A binder for this site on a PadR-family transcription regulator has to cover a largely helical surface where oily and charged side chains lie close together. Target residues such as Phe20, Ile93 and Tyr100 offer nonpolar area, but burying it risks taking water away from neighbouring glutamates, lysines and arginines.

Target sequence: MSGLTEKLRRVYVPMTETGFYILFCLQKERHGYSITQKVKDLTEGQLSISPGTMYGTLAKMEKDGLIAFVREEEKRKLYSITELGRQILELEIQRIERLYRNSKEEV

Starting binder, a 114-residue nanobody: DVQLQESGGGLVQAGGSLRLSCAASGSIDDFIFMGWWRQAPGKEREFVARIGYGPGTYLADSVKGRFTISIDSAENTLALQMNRLKPEDTAVYYCFALDIREYWGQGTQVTVSS

Backbone model:
């Protein structure tokens, strides 16, 4: 198993909103079009990911080991999150939860 | 629109156990995280536990070792197992979920008698 490094943690925590939702959706096997539709549903249309951004992000995350190619179906590549990707996603969710808690505090 | 409904509260003696459940009307796989908060009379609502996807359960220090949080995706429920209960655990317990909105259950009363 590729281990979580400080370099990877710094690259992906915090991640962009687009990166977060792509990785979040890949907790299930999906191709890019399916991710685009799921993100639109999850955000009630507030986030629409361009094809260029989608496939660029998938390529980078695959290179960095956060996601892996699973198989090709009907000329579409399916991806899924790896154990390293799950570790990074958990760190980002911890950050989001801390921000949520703090947003409820008086300042 | 998502609705959360808690069950499993009640009266229990100190040292006892209770298990709370939270049923969601929408898919719990779509939440960024779910968890439990509680509110004792005259106090602000406080964090108890949360669960995300991946290895990320997180519990408040006051309940570590005594409480366990879990998700049953097949039943679409969140659970809180509460062991070795203390009178200080007496509160209304709220199920919570976050996506682009926050969702709260109606709350379930837990009363721990000494």
């Amino acid at each position: 198993m590729s281990g979580l490094t400080e370099k990877l943690r710094r690259v992906y925590v915090p991640m962009t909103e687009t990166g977060f939702y792509i990785l979040f959706c890949l907790q299930k096997e999906r191709h890019g079009y399916s991710i685009t539709q799921k993100v639109k549903d999850l955000t009630e249309g507030q986030l629409s990911i361009s094809p260029g951004t989608m496939y660029g992000t998938l390529a980078k995350m695959e290179k960095d080991g956060l996601i892996a190619f699973v198989r090709e179906e009907e000329k579409r590549k399916l991806y899924s999150i790896t154990e390293l990707g799950r570790q990074i996603l958990e760190l980002e969710i911890q950050r989001i939860e801390r921000l949520y808690r703090n947003s409820k505090e008086e300042v | 629109d998502v609705q959360l409904q808690e069950s499993g509260g009640g009266l229990v003696q100190a040292g006892g156990s209770l298990r709370l459940s939270c049923a969601a009307s929408g898919s719990i796989d779509d939440f960024i995280f779910m968890g439990w908060w509680r509110q004792a009379p005259g106090k602000e609502r406080e964090f108890v536990a949360r669960i995300g996807y991946g290895p990320g359960t997180y519990l408040a220090d006051s309940v570590k070792g005594r409480f366990t949080i879990s998700i049953d995706s097949a039943e679409n429920t969140l659970a809180l197992q509460m062991n070795r209960l203390k009178p200080e655990d007496t509160a209304v317990y709220y199920c919570f979920a976050l996506d682009i909105r926050e969702y709260w259950g109606q709350g379930t009363q837990v009363t721990v008698s000494s």

Residues are numbered sequentially along each chain, not by an antibody scheme. All structures and changes in binding described here come from computation, not from experiment. Each mutant is built from, and compared with, the parent sequence, meaning the best design up to that point.

The first mutant combines F33G in CDR1 with L98I in CDR3. Binder Phe33 rests against target Ile93 and Glu97, and binder Leu98 against target Tyr100. The pair is predicted to be severely damaging, and no reliable complex emerges. Removing a ring and moving a side-chain branch could each loosen the packing, but their effects cannot be separated.

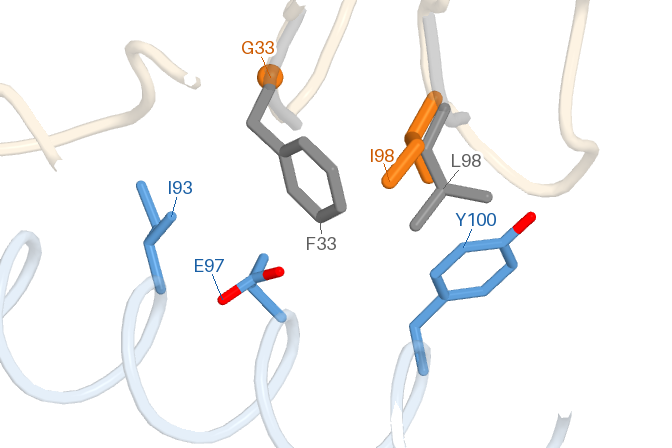
F33G and L98I laid onto the parent's pose, with old side chains gray, new ones orange, and target Ile93, Glu97 and Tyr100 blue. In every panel, a dashed line is a polar contact in that particular model; the text follows the consensus of the predictions, so the two can differ.

D30E in CDR1 comes with Y58F in CDR2. Binder Asp30 forms a salt bridge with target Lys38 and touches Leu42, while binder Tyr58 only grazes target Arg101. Computed binding goes down, and the pose becomes uncertain. Glutamate keeps the charge but may overreach the lysine, although the lost tyrosine hydroxyl could also matter.

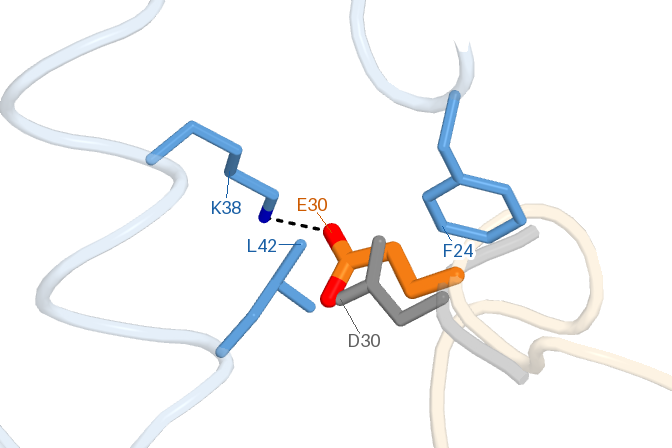
D30E with target Phe24, Lys38 and Leu42.

Y53S and E102D shorten two side chains. In CDR2, Tyr53 leans on target Gln27; in CDR3, Glu102 packs against and hydrogen-bonds to target Tyr100 and pairs with Lys104. This mutant is predicted to be advantageous and becomes the parent sequence. Ser53 now touches target Phe24, and Asp102 keeps the glutamate's interactions. Either a less crowded CDR2 or a less flexible acid might explain the gain.

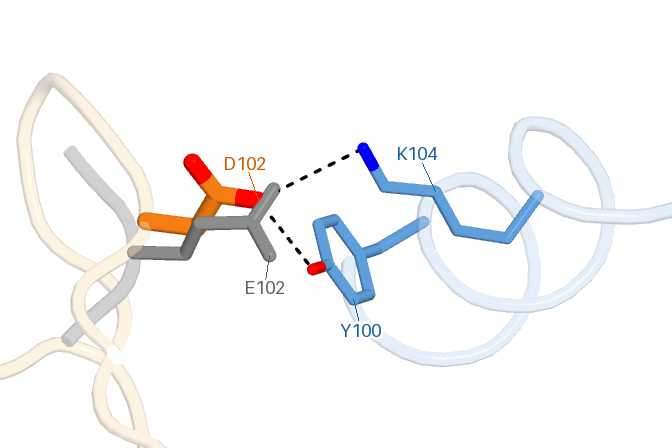
E102D with target Tyr100 and Lys104.

F33Y adds a hydroxyl to the CDR1 ring that lies against target Glu97. Computed binding goes down sharply, with no dependable pose. The contacts do not show why, though the surrounding loops in this parent may leave the hydroxyl poorly accommodated.

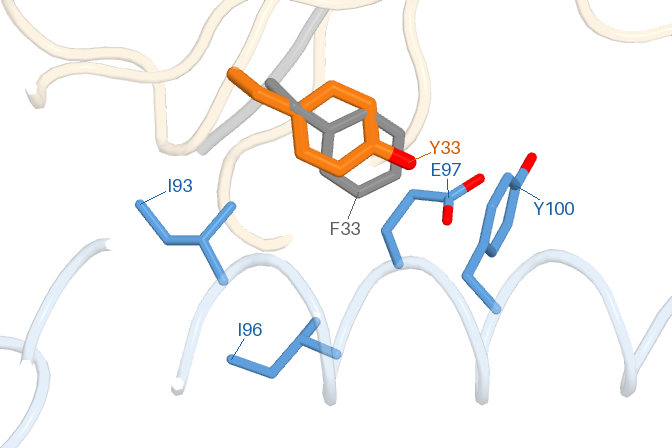
F33Y with target Ile93, Ile96, Glu97 and Tyr100.

Another mutant carries Y58F, D102L and Y103W. Neither binder tyrosine holds a steady contact with the target, whereas Asp102 engages target Tyr100 and Lys104. The combination is predicted to be highly damaging and cannot be placed with confidence. Leucine can form neither the hydrogen bond nor the salt bridge, which is a plausible cause, but the aromatic edits may contribute.

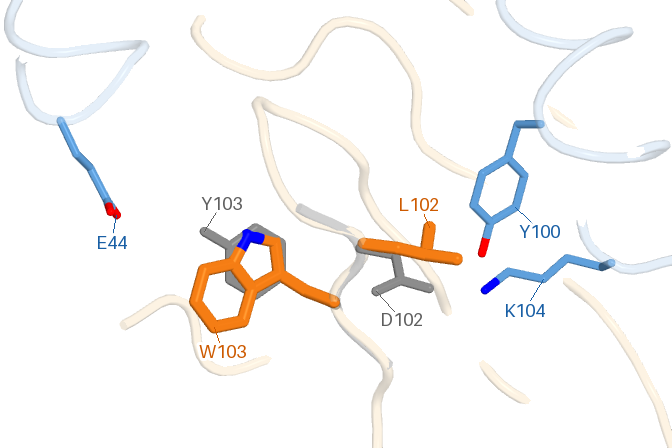
D102L and Y103W laid onto the parent's pose, with target Glu44, Tyr100 and Lys104.

D30E is next paired with G54N in CDR2. Binder Asp30 meets target Lys38 and Leu42, and Gly54 just brushes target Gln27 and Ile93. Computed binding goes down steeply, and the binding mode is unresolved. Both mutants containing D30E fare poorly, which casts suspicion on the longer acid without isolating it from its partner edits.

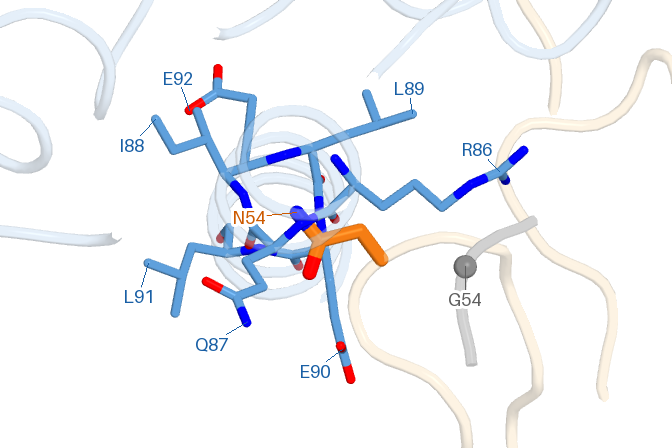
G54N laid onto the parent's pose, with target residues Arg86 to Glu92.

R50I replaces the CDR2 arginine that packs against target Glu97 and forms a salt bridge with it. The edit is predicted to be damaging. Ile50 touches target Glu97 and Arg101, and binder Tyr58 and Ile100 gain contact with target Arg101 and Glu44, respectively. However, binder Asp102 no longer packs on target Tyr100. A short, branched side chain may fill this space poorly and let the binder shift.

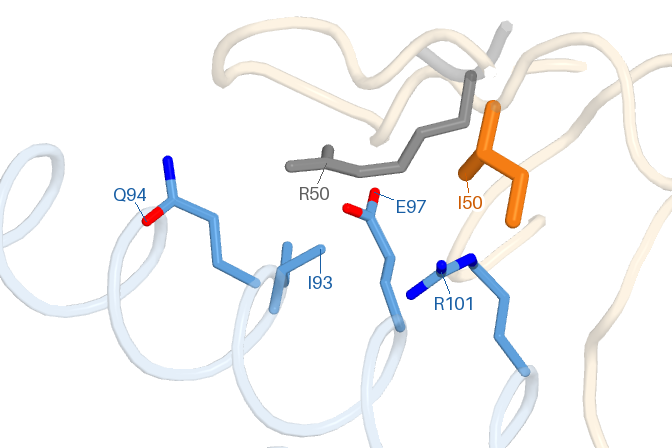
R50I with target Ile93, Gln94, Glu97 and Arg101.

R50Q puts a neutral amide in place of the same arginine, the partner of target Glu97. Computed binding goes down by a large margin, and no convincing complex forms. Polarity alone seems insufficient here, perhaps because glutamine offers neither a charge nor a broad packing surface.

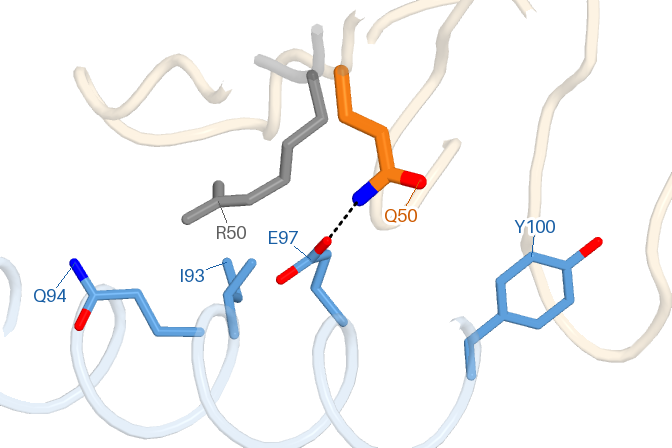
R50Q with target Ile93, Gln94, Glu97 and Tyr100.

I100P alters the CDR3 residue that sits against target Thr43 and Gln46. It is predicted to be very damaging, leaving the pose undefined. Proline removes a backbone NH, restricts the loop and has less reach than isoleucine, any of which could disturb this edge of the interface.

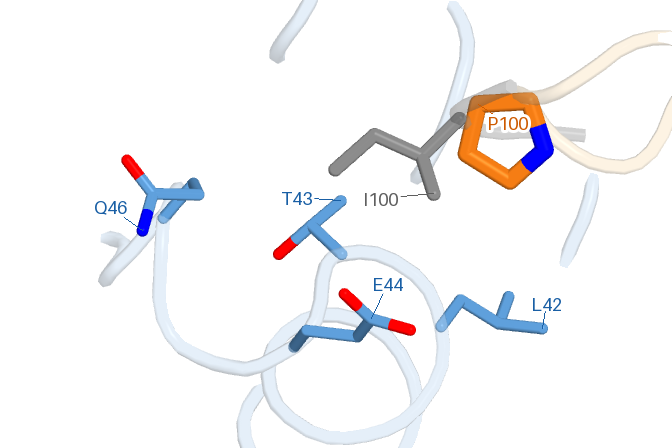
I100P with target Leu42, Thr43, Glu44 and Gln46.

D30M and L98Y change the binder's contacts with target Lys38 and Leu42 and with target Tyr100, respectively. Computed binding goes down heavily, again without a trustworthy pose. Methionine gives up the salt bridge, and tyrosine may be too bulky for the leucine's place; either could account for the loss.

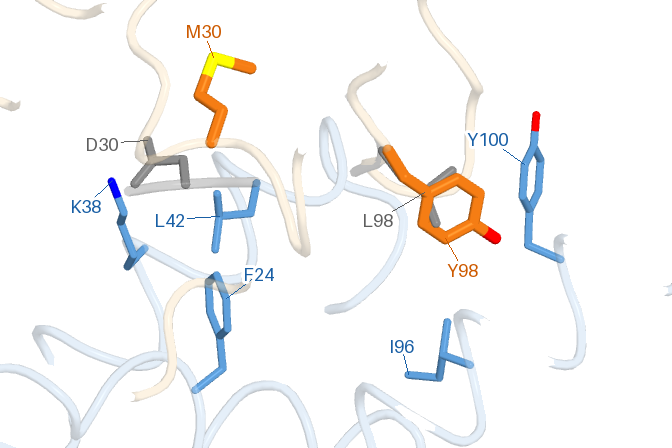
D30M and L98Y with target Phe24, Lys38, Leu42, Ile96 and Tyr100.

F33Y is then combined with G52S and P55G in CDR2. In the parent, Phe33 touches target Glu97, Gly52 has no stable contact, and Pro55 lies against target Glu90. Computed binding goes up, and all three edits are carried forward. Tyr33 packs against target Ile93 and Glu97, Ser52 hydrogen-bonds to Glu90 and touches Ile93, and Gly55 makes no lasting contact. Because F33Y alone is strongly unfavorable in the same parent, the CDR2 edits evidently make the difference, perhaps by adding a hydrogen bond and letting the loop settle around the tyrosine.

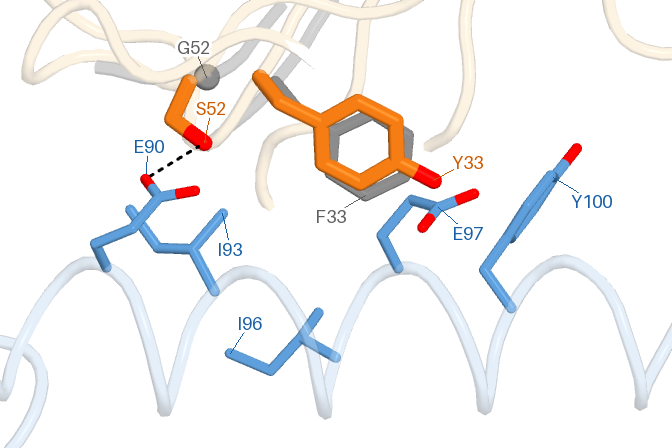
F33Y and G52S with target Glu90, Ile93, Ile96, Glu97 and Tyr100.

R50Y exchanges the arginine, now forming salt bridges with target Glu90 and Glu97, for an aromatic residue. The edit is predicted to be advantageous and enters the parent sequence. Tyr50 packs against Glu97 with no salt bridge, so a positive charge is not essential here. A long, flat side chain may supply coverage that isoleucine and glutamine cannot, although those were tested before Ser52 provided another partner for Glu90.

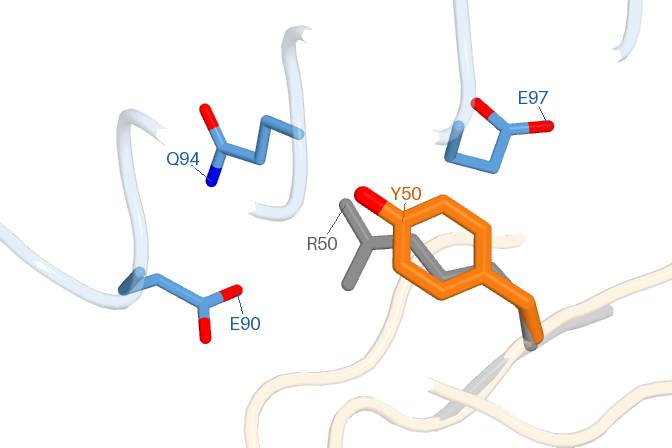
R50Y with target Glu90, Gln94 and Glu97.

F96I removes the CDR3 ring that lies against target Tyr100. Computed binding goes down drastically, and the binder has no well-defined placement. Isoleucine is also hydrophobic, so the loss suggests that the ring's size and flatness matter, whether for meeting the tyrosine or for supporting CDR3.

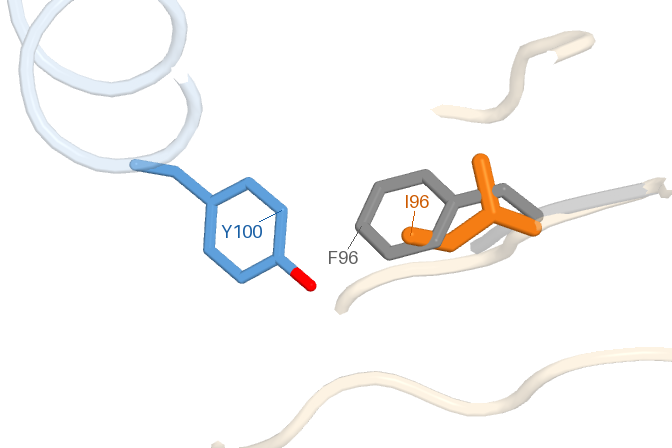
F96I laid onto the parent's pose, with target Tyr100.

G54V adds a side chain where the CDR2 backbone hydrogen-bonds to target Gln27. Computed binding goes up, and this mutant becomes the parent sequence. Val54 packs against target Gln27, Leu89 and Glu90. Binder Trp37 also gains contact with target Tyr100, while Ser53 leaves target Phe24. Valine probably fills spare space with nonpolar surface; the earlier asparagine is not a clean comparison, since it came with D30E in a different loop sequence.

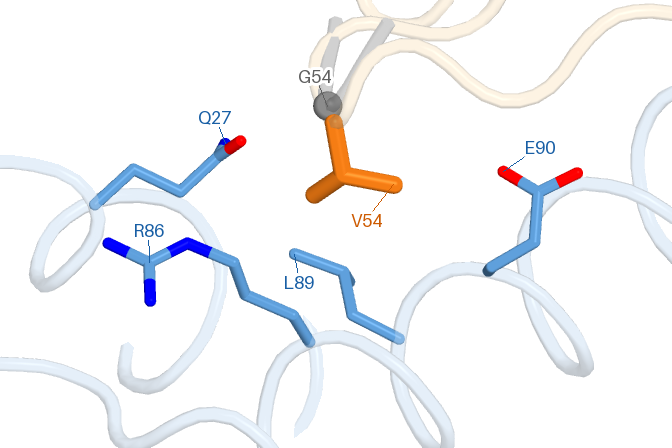
G54V with target Gln27, Arg86, Leu89 and Glu90.

I32D and S53K introduce charges into CDR1 and CDR2. Binder Ile32 nestles against target Phe20 and Ile93, and Ser53 hydrogen-bonds to target Gln27. Together they are predicted to be severely damaging, and no credible pose remains. Burying a carboxylate on a hydrophobic patch is probably costly, and lysine may not fit the serine's place, but neither is tested alone.

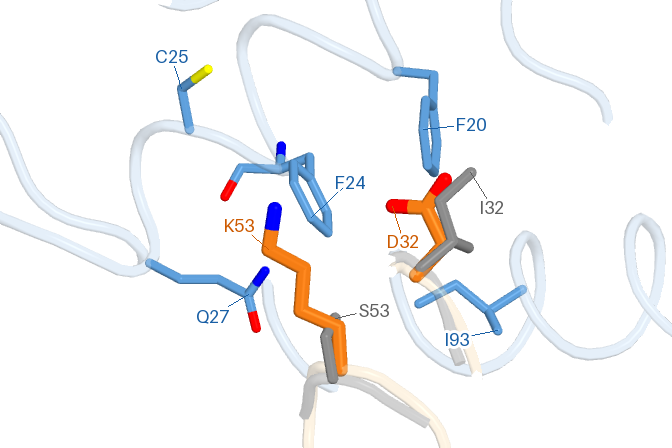
I32D and S53K laid onto the parent's pose, with target Phe20, Phe24, Cys25, Gln27 and Ile93.

R101K changes the CDR3 arginine that forms a salt bridge with target Glu44. It is predicted to be tolerated, with binding about unchanged, and the parent sequence is retained. Lys101 makes the same salt bridge, suggesting that either basic side chain serves.

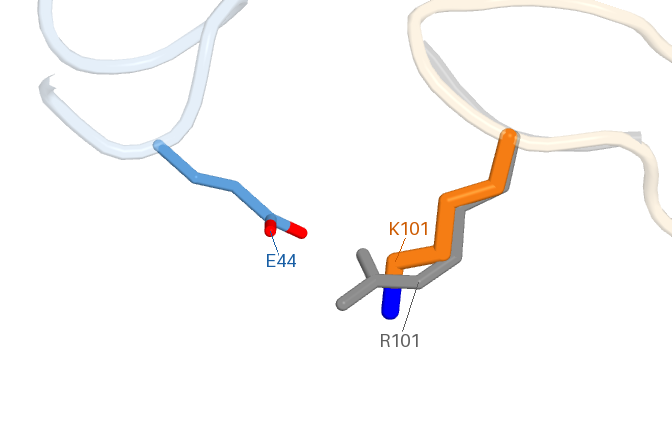
R101K with target Glu44.

The best design overall carries F33Y, R50Y, G52S, Y53S, G54V, P55G and E102D. Its interface is modelled with confidence, and its predicted binding is far better than that of the starting nanobody.

Final sequence: DVQLQESGGGLVQAGGSLRLSCAASGSIDDFIYMGWWRQAPGKEREFVAYISSVGGTYLADSVKGRFTISIDSAENTLALQMNRLKPEDTAVYYCFALDIRDYWGQGTQVTVSS

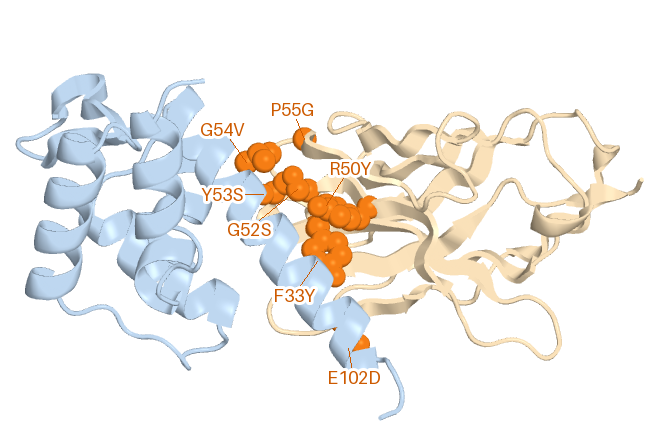
The final complex, with the target pale blue, the binder pale orange and side chains that differ from the start shown as orange spheres.

The predictions favor a binder that covers the target's nonpolar surface with well-fitted side chains. Binder Ile32 and Tyr33 cover target Phe20, Ile93 and Glu97, while binder Trp37, Phe96 and Leu98 gather around target Tyr100, with a ring preferred at position 96. Ile100 covers the edge near target Thr43 and Gln46. In CDR2, the favored arrangement is tyrosine at 50 against target Glu97, serines at 52 and 53 hydrogen-bonding to Glu90 and Gln27, valine at 54 against Leu89, and glycine at 55. Tyr33 is favored only alongside the remodelled CDR2.

Around this core, the modelled interface pairs binder Asp29, Asp30 and Asp102 with target Lys28, Lys38 and Lys104, respectively, and either arginine or lysine at binder position 101 with target Glu44. Binder Glu44 remains close to target Glu106, a possible repulsion that no mutant tests. The predictions argue against isoleucine or glutamine at binder position 50, isoleucine at 96 and proline at 100. Less certainly, because the evidence comes from combined edits, they also disfavor glycine at 33, a charge at 32 or 53, replacing Asp30 or Leu98, and losing the acid at 102.